# Editing a minibinder against plant profilin

The surface of profilin that this binder covered was made of a helix near the N-terminus, the loop that follows it, and the C-terminal helix. It presented tyrosine rings, small nonpolar side chains and scattered polar groups. The target, an actin-binding protein, came from green plants, and the binder was a helical miniprotein of 68 residues.

Target sequence: MSWDGYIDSYLMCALPSGQLKSAGIIGLDGVVWARSENFPDLSEAEVQSLIGGFKDEKTLSESGLKLGGVKYMLVQGDQGVVIRAKKGPGLSPKGGATIKKTATALIIGLYEDPVQHSDCNVVVEQLGDYLIQQSY

Starting binder sequence: QLSEAELYAGLLDMFRERVRKQGKKLSDGEKESLRRMRAEFERMRKRSKNKKAYDELIARVDRALREQ

Folding the sequences together gives this model.
Amino acid sequence: MSWDGYIDSYLMCALPSGQLKSAGIIGLDGVVWARSENFPDLSEAEVQSLIGGFKDEKTLSESGLKLGGVKYMLVQGDQGVVIRAKKGPGLSPKGGATIKKTATALIIGLYEDPVQHSDCNVVVEQLGDYLIQQSY
Amino acid sequence: QLSEAELYAGLLDMFRERVRKQGKKLSDGEKESLRRMRAEFERMRKRSKNKKAYDELIARVDRALREQ
């Protein structure tokens, strides 16, 4: 499977609650491996802050994270490999993000209402688990 | 250990479960997603040593689309 195939045919498929707004797979060096058309450009600072957040959940919980300038607040981290977050208060439309970290990459799904966080979590985390098994 | 075919089989299970629980036909977006997946399975099949796994995935997609 090509990296674009994982974006187009896996992450961006129509899920039970709808389609993700966007998705991307970004190397830990900041190089984009693949992305959907409307996936935001992440700044170098945003990528590094996100990577750092996997190591420092307390700071992440207090400060949140930004993706393409949009603020998200941590809902749940899991063992330093998953971040589940919701858009900051006052932002519209409501939505969130799931980020799965592998040894080499970040798999990122962004969703907005009515797409449910559980659908986003399933596809992002399952792809991430598969890539980890493939030594990525 | 999860194979690539099993990864996509799990995704097809989500479509099947949604239809089963809601009793509704596939949306246009879901049909488009299935067609995209089918195209990817054809490409993967050409390169795979396990062509049977992708034949089964393709058959699952075709069956889901026929049940419209």

Every structure here was computed, and each outcome reflects a prediction about the interface, not a measured affinity.

At the start, the binder's first helix supplied most of the contacts, reaching from Tyr130 and Tyr10 of the target to the loop around Pro16. Its second helix met the target's Met1, Ser9, Cys13 and Ala14. Each step made one edit to the current lead, the best design so far, and was compared with it.

## Step 1: Gln1Arg

Predicted affinity for the target was maintained after Gln1Arg. The binder's first residue, in a loop, only grazed the target's Gln133, and arginine did the same. A longer, charged side chain apparently found nothing more to hold, and the starting design remained the current lead.

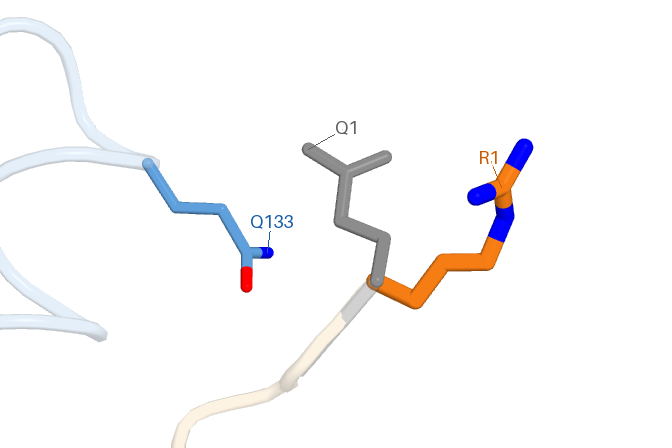
Gln1Arg beside the target's Gln133, with the old side chain in gray, the new one in orange and target residues in blue. The close-ups each come from a single predicted structure, whose polar contacts are dashed; only those that persist from model to model count as bonds in the text.

## Step 2: Glu4Arg

With Glu4Arg, the binder was predicted to bind much less readily. Glu4, early in the first helix, had rested against the target's Met1 and Tyr130 and hydrogen-bonded to Tyr6. The variant could not be placed reliably on the target, so its contacts were unknown. Arginine reverses the charge and cannot accept a hydrogen bond as a carboxylate does, which may have mattered. The edit was dropped.

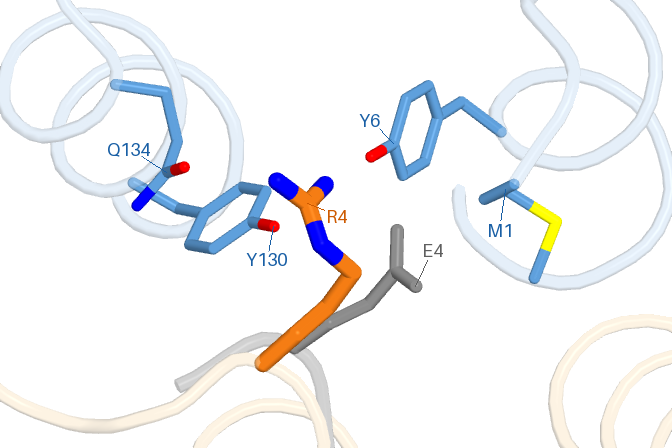
Glu4Arg, laid onto the earlier design's pose, with the target's Met1, Tyr6, Tyr130 and Gln134.

## Step 3: Glu40Arg

Per the model, Glu40Arg probably impaired recognition of the target. Glu40, on the second helix, had touched the target's Met1 and Ser9, whereas arginine kept only Ser9. The binder's Met44 also lost Met1, and its Ser33 lost both its contact with Cys13 and its hydrogen bond to the Ala14 backbone. The longer, positive side chain seemed to have loosened this helix from the target, and Glu40 stayed.

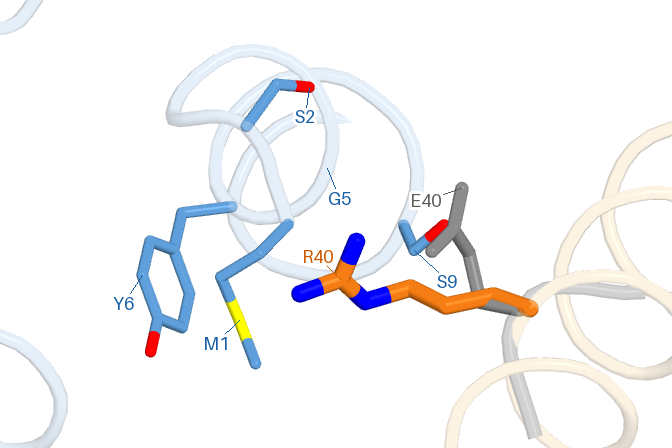
Glu40Arg with the target's Met1, Ser2, Gly5, Tyr6 and Ser9.

## Step 4: Met14Ala

Relative to the current lead, computed affinity decreased after Met14Ala. From the first helix, methionine had bridged the target's Pro16 and Val122, but alanine reached only Val122. New backbone hydrogen bonds appeared at the binder's Leu2 and Tyr8, while Glu4 lost the target's Tyr6 and Tyr130, and Leu11 lost Cys13. A methyl group was probably too short to span this nonpolar patch, and methionine was retained.

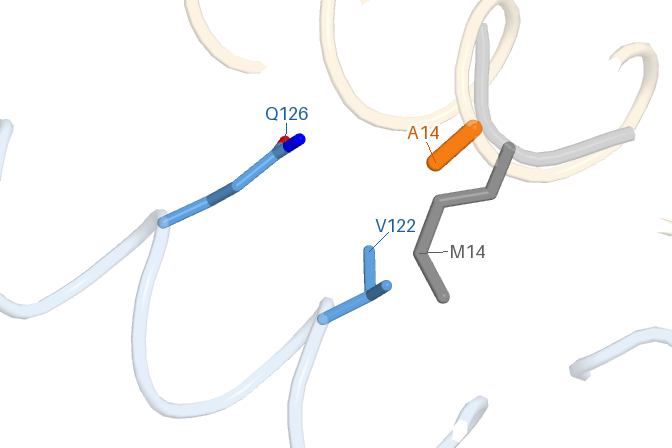
Met14Ala with the target's Val122 and Gln126, the old binder laid onto the new pose.

## Step 5: Glu4Pro

The binder carrying Glu4Pro was expected to bind less readily. Proline still met the target's Tyr130, but gave up Met1 and the hydrogen bond to Tyr6. The loss was milder than with arginine. Both results suggested that glutamate's reach and charge suited this site, so it was kept.

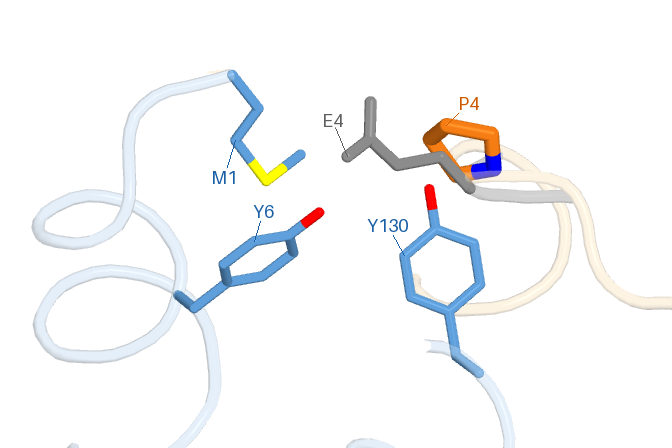
Glu4Pro with the target's Met1, Tyr6 and Tyr130.

## Step 6: Ser3Glu

Modelling indicated that Ser3Glu probably weakened recognition. Both residues, in the loop just before the first helix, merely brushed the target's Tyr130, so the contacts did not explain the result. Serine often caps the start of a helix, and that role may have been lost. The edit was discarded.

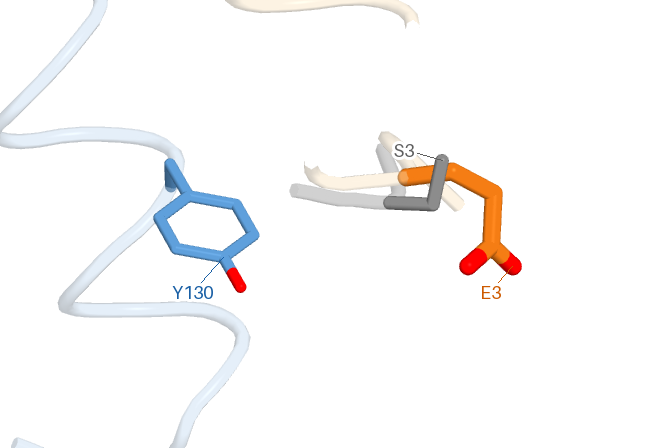
Ser3Glu near the target's Tyr130.

## Step 7: Tyr8Trp

Predicted affinity rose sharply following Tyr8Trp. At this position in the first helix, both rings lay against the target's Met1, Ser9 and Tyr10, but the larger indole plausibly covered them more fully.

Farther along the helix, the binder's Met14 and Arg18 gained the target's Leu15, and Glu17 gained Pro16. Meanwhile Glu4 let go of Met1, and Ser33 of Cys13 and Ala14. The benefit may therefore have come partly from a small resettling of the whole binder. This variant became the current lead.

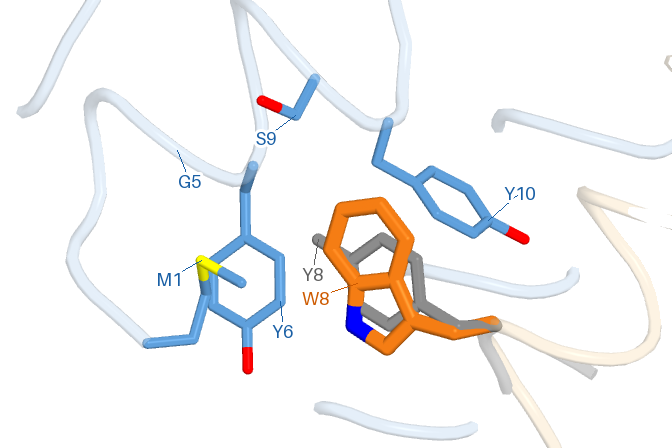
Tyr8Trp with the target's Met1, Gly5, Tyr6, Ser9 and Tyr10.

## Step 8: Arg18Tyr

With Arg18Tyr added, the binder was predicted to bind more readily. Arg18, late in the first helix, had touched the target's Leu15 and Pro16 and hydrogen-bonded to the Pro16 backbone. Tyrosine gave up that bond but lay along Ala14, Leu15, Pro16 and Gly18. A flat ring seemed to suit this largely nonpolar loop better than a flexible, charged chain. The current lead now carried Trp8 and Tyr18.

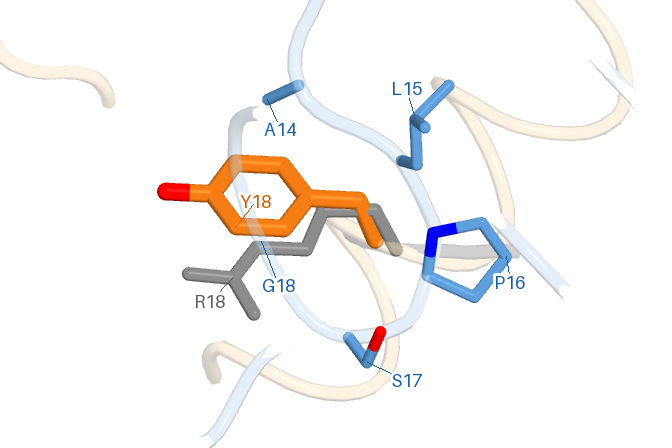
Arg18Tyr with the target's Ala14, Leu15, Pro16, Ser17 and Gly18.

## Step 9: Tyr18Ile

According to the model, Tyr18Ile probably impaired recognition severely. Isoleucine kept the target's Pro16 and picked up Val122, but lost Ala14, Leu15 and Gly18. The binder's Met14 lost Leu15 and Val122, and Glu17 lost Pro16, although Ser33 regained its earlier contacts. Nonpolar character alone was apparently insufficient, since a short, branched side chain could not cover the loop as the ring had. Tyr18 stayed.

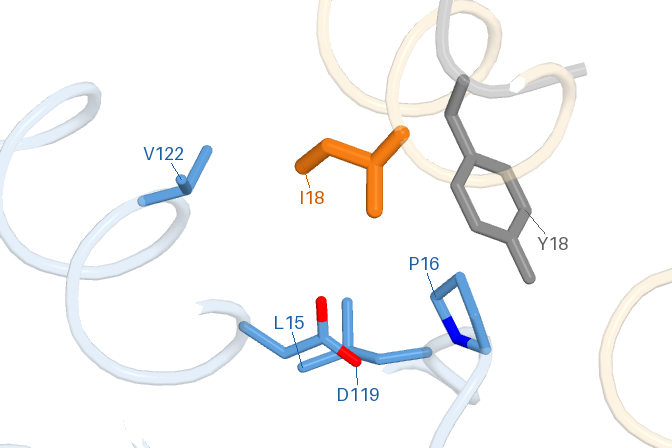
Tyr18Ile with the target's Leu15, Pro16, Asp119 and Val122, the old binder laid onto the new pose.

## Step 10: Phe15Glu

Computed affinity fell steeply after Phe15Glu. In the current lead, this ring on the first helix sat against the target's Cys13 and Ala14, whereas glutamate only skimmed Ala14. The edit likely removed useful nonpolar contact and put a charge where it had no partner. It was not carried forward.

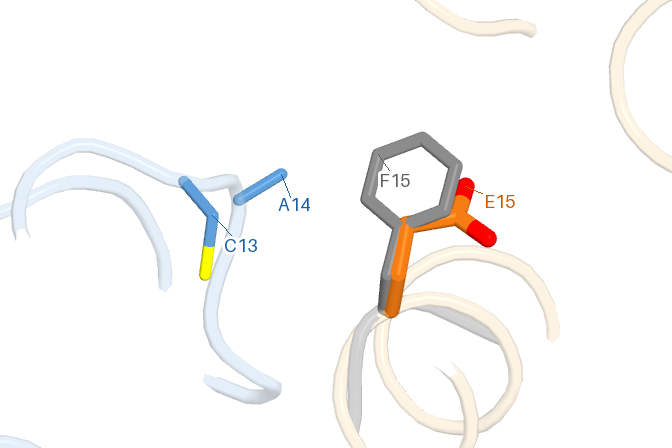
Phe15Glu with the target's Cys13 and Ala14.

## Step 11: Met37Phe

Given Met37Phe, the binder was expected to bind far less readily. Met37, on the second helix, had only light contact with the target's Ser9 and Cys13. Phenylalanine settled against Cys13, but the binder's Phe15 lost that residue and turned to Pro16. Glu17 lost Pro16 and Tyr18 lost Ala14, while Leu2 and Glu4 made new contacts. The rigid ring may have crowded Phe15 out of its place, and Met37 was kept.

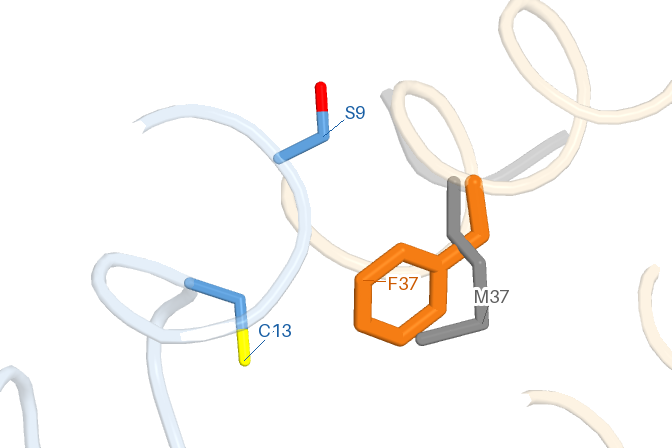
Met37Phe with the target's Ser9 and Cys13, the old binder laid onto the new pose.

## Step 12: Leu7Met

Per the model, Leu7Met probably left recognition intact. Leu7, in the first helix, nestled among the target's Tyr10, Gln126, Leu127 and Tyr130. Methionine kept all but Gln126, and the binder's Lys21 gained contact with Pro16. The pocket seemed to accept either similarly sized nonpolar residue, and the current lead kept leucine.

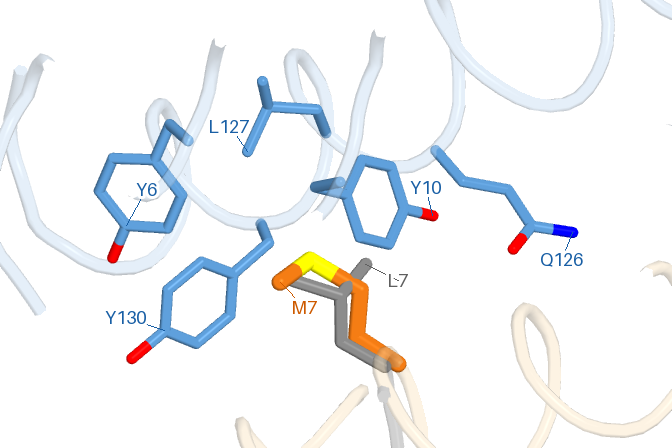
Leu7Met with the target's Tyr6, Tyr10, Gln126, Leu127 and Tyr130.

## Step 13: Gln1Arg

Predicted affinity held steady when Gln1Arg was tried on the current lead. Gln1 now rested against the target's Gln133, and arginine only grazed it. That terminal contact appeared to contribute little, and the edit was not adopted.

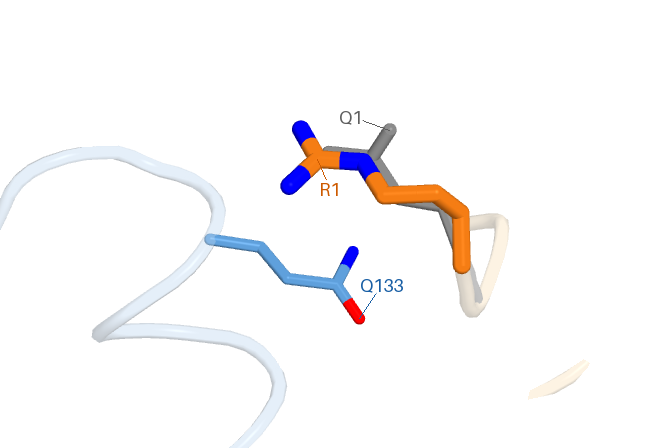
Gln1Arg beside the target's Gln133.

## Step 14: Met44Val

With Met44Val, the binder was predicted to bind about as before. Valine preserved this second-helix contact with the target's Met1. The binder's Phe41 also reached Met1, and Glu4 hydrogen-bonded to Tyr6. A smaller nonpolar residue seemed adequate here, but offered no clear advantage, so the current lead was unchanged.

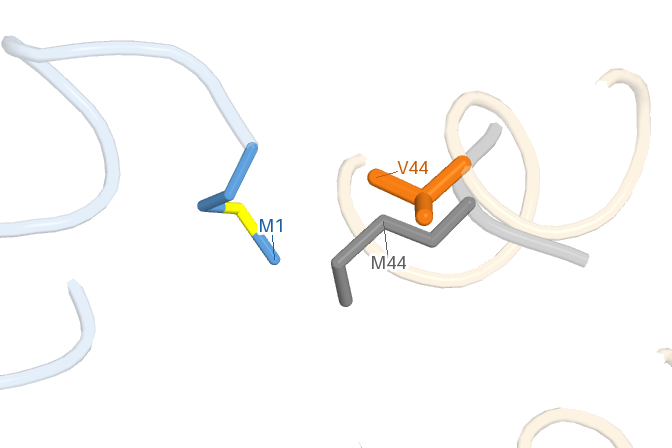
Met44Val beside the target's Met1.

## Step 15: Lys21Glu

The model suggested that Lys21Glu probably did serious harm to recognition. Lys21, near the end of the first helix, had just brushed the target's Pro16, and glutamate made no lasting contact. The binder's Met14 lost Leu15, Glu17 lost Pro16 and Tyr18 lost Ala14, although Glu4 and Ser33 formed hydrogen bonds to the target. Repulsion from Glu17, one turn away, might have unsettled this end of the helix. Lysine was retained.

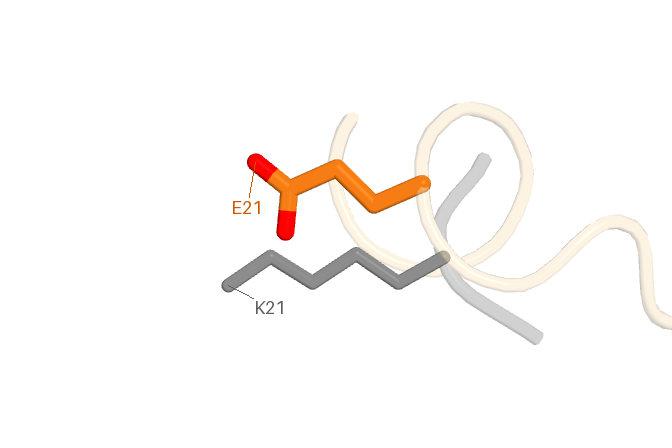
Lys21Glu, the old binder laid onto the new pose, with no target residue close enough to draw.

## Step 16: Arg36Gln

Against the current lead, computed affinity dropped heavily after Arg36Gln. Both residues, on the second helix, barely reached the target's Asp8 and Ser9, and the only other change was that the binder's Met37 gained Cys13. The contacts did not account for so large a loss, though arginine's attraction to the negative Asp8 could have acted across a gap. The edit was set aside.

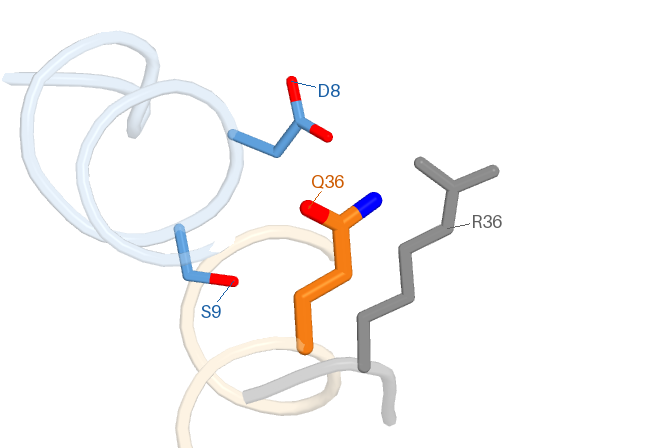
Arg36Gln near the target's Asp8 and Ser9.

## Step 17: Phe15Lys

The binder bearing Phe15Lys was expected to bind much less readily. Like glutamate, lysine lost the target's Cys13 and scarcely reached Ala14. The binder's Glu17 also lost Pro16 and Tyr18 lost Gly18, while Glu4 gained a hydrogen bond to Tyr6. Since both charges fared badly, the likely common cause was replacing a nonpolar ring with a charged chain. Phe15 stayed.

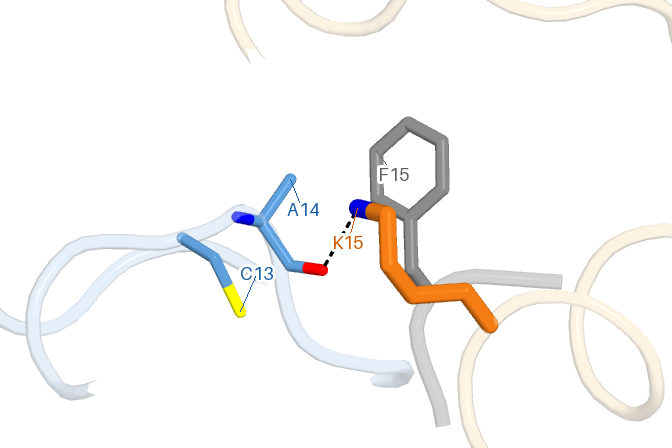
Phe15Lys with the target's Cys13 and Ala14.

## The resulting design

The best design came from step 8 and carried Tyr8Trp and Arg18Tyr. Its interface was modelled with confidence, and it was predicted to bind far better than the starting design.

Final binder sequence: QLSEAELWAGLLDMFREYVRKQGKKLSDGEKESLRRMRAEFERMRKRSKNKKAYDELIARVDRALREQ

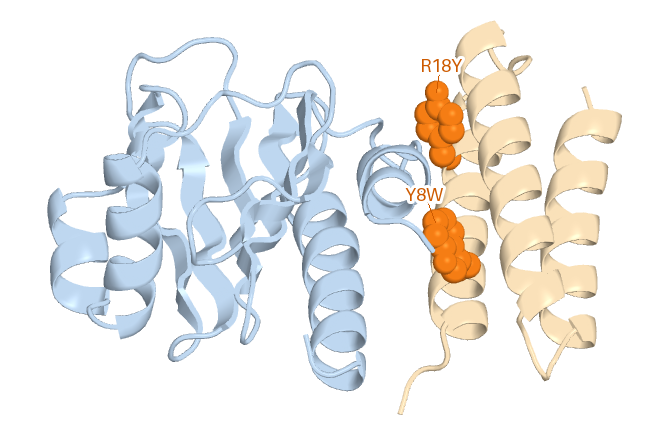
The whole final complex, with the target in pale blue, the binder in pale orange and the side chains that differ from the start as orange spheres.

## What this target wants from a binder

The predictions favored a first helix with a broad nonpolar face. Tryptophan at binder position 8 covered the target's Met1, Ser9 and Tyr10, while phenylalanine at 15 and tyrosine at 18 lined the loop from Cys13 to Gly18. Position 14 did better with methionine's reach toward Pro16 and Val122 than with alanine. Position 7 accepted leucine or methionine between the target's Tyr10 and Tyr130. Leu11, never varied, met Tyr10 and Cys13.

Around that core, the predictions favored keeping the binder's Glu4 and Glu40, the latter hydrogen-bonded to the target's Ser9 in the final model. They also favored Ser3, Lys21 and Arg36, despite their slight contact with the target. Position 1 tolerated arginine, and position 44 tolerated valine.

The changes to avoid, on these predictions, were a charge at 15, arginine at 4 or 40, proline at 4, shortened side chains at 14 or 18, phenylalanine at 37, glutamate at 3 or 21, and glutamine at 36. Larger aromatic surfaces were favored at 8 and 18, where they appeared to fit without crowding their neighbors.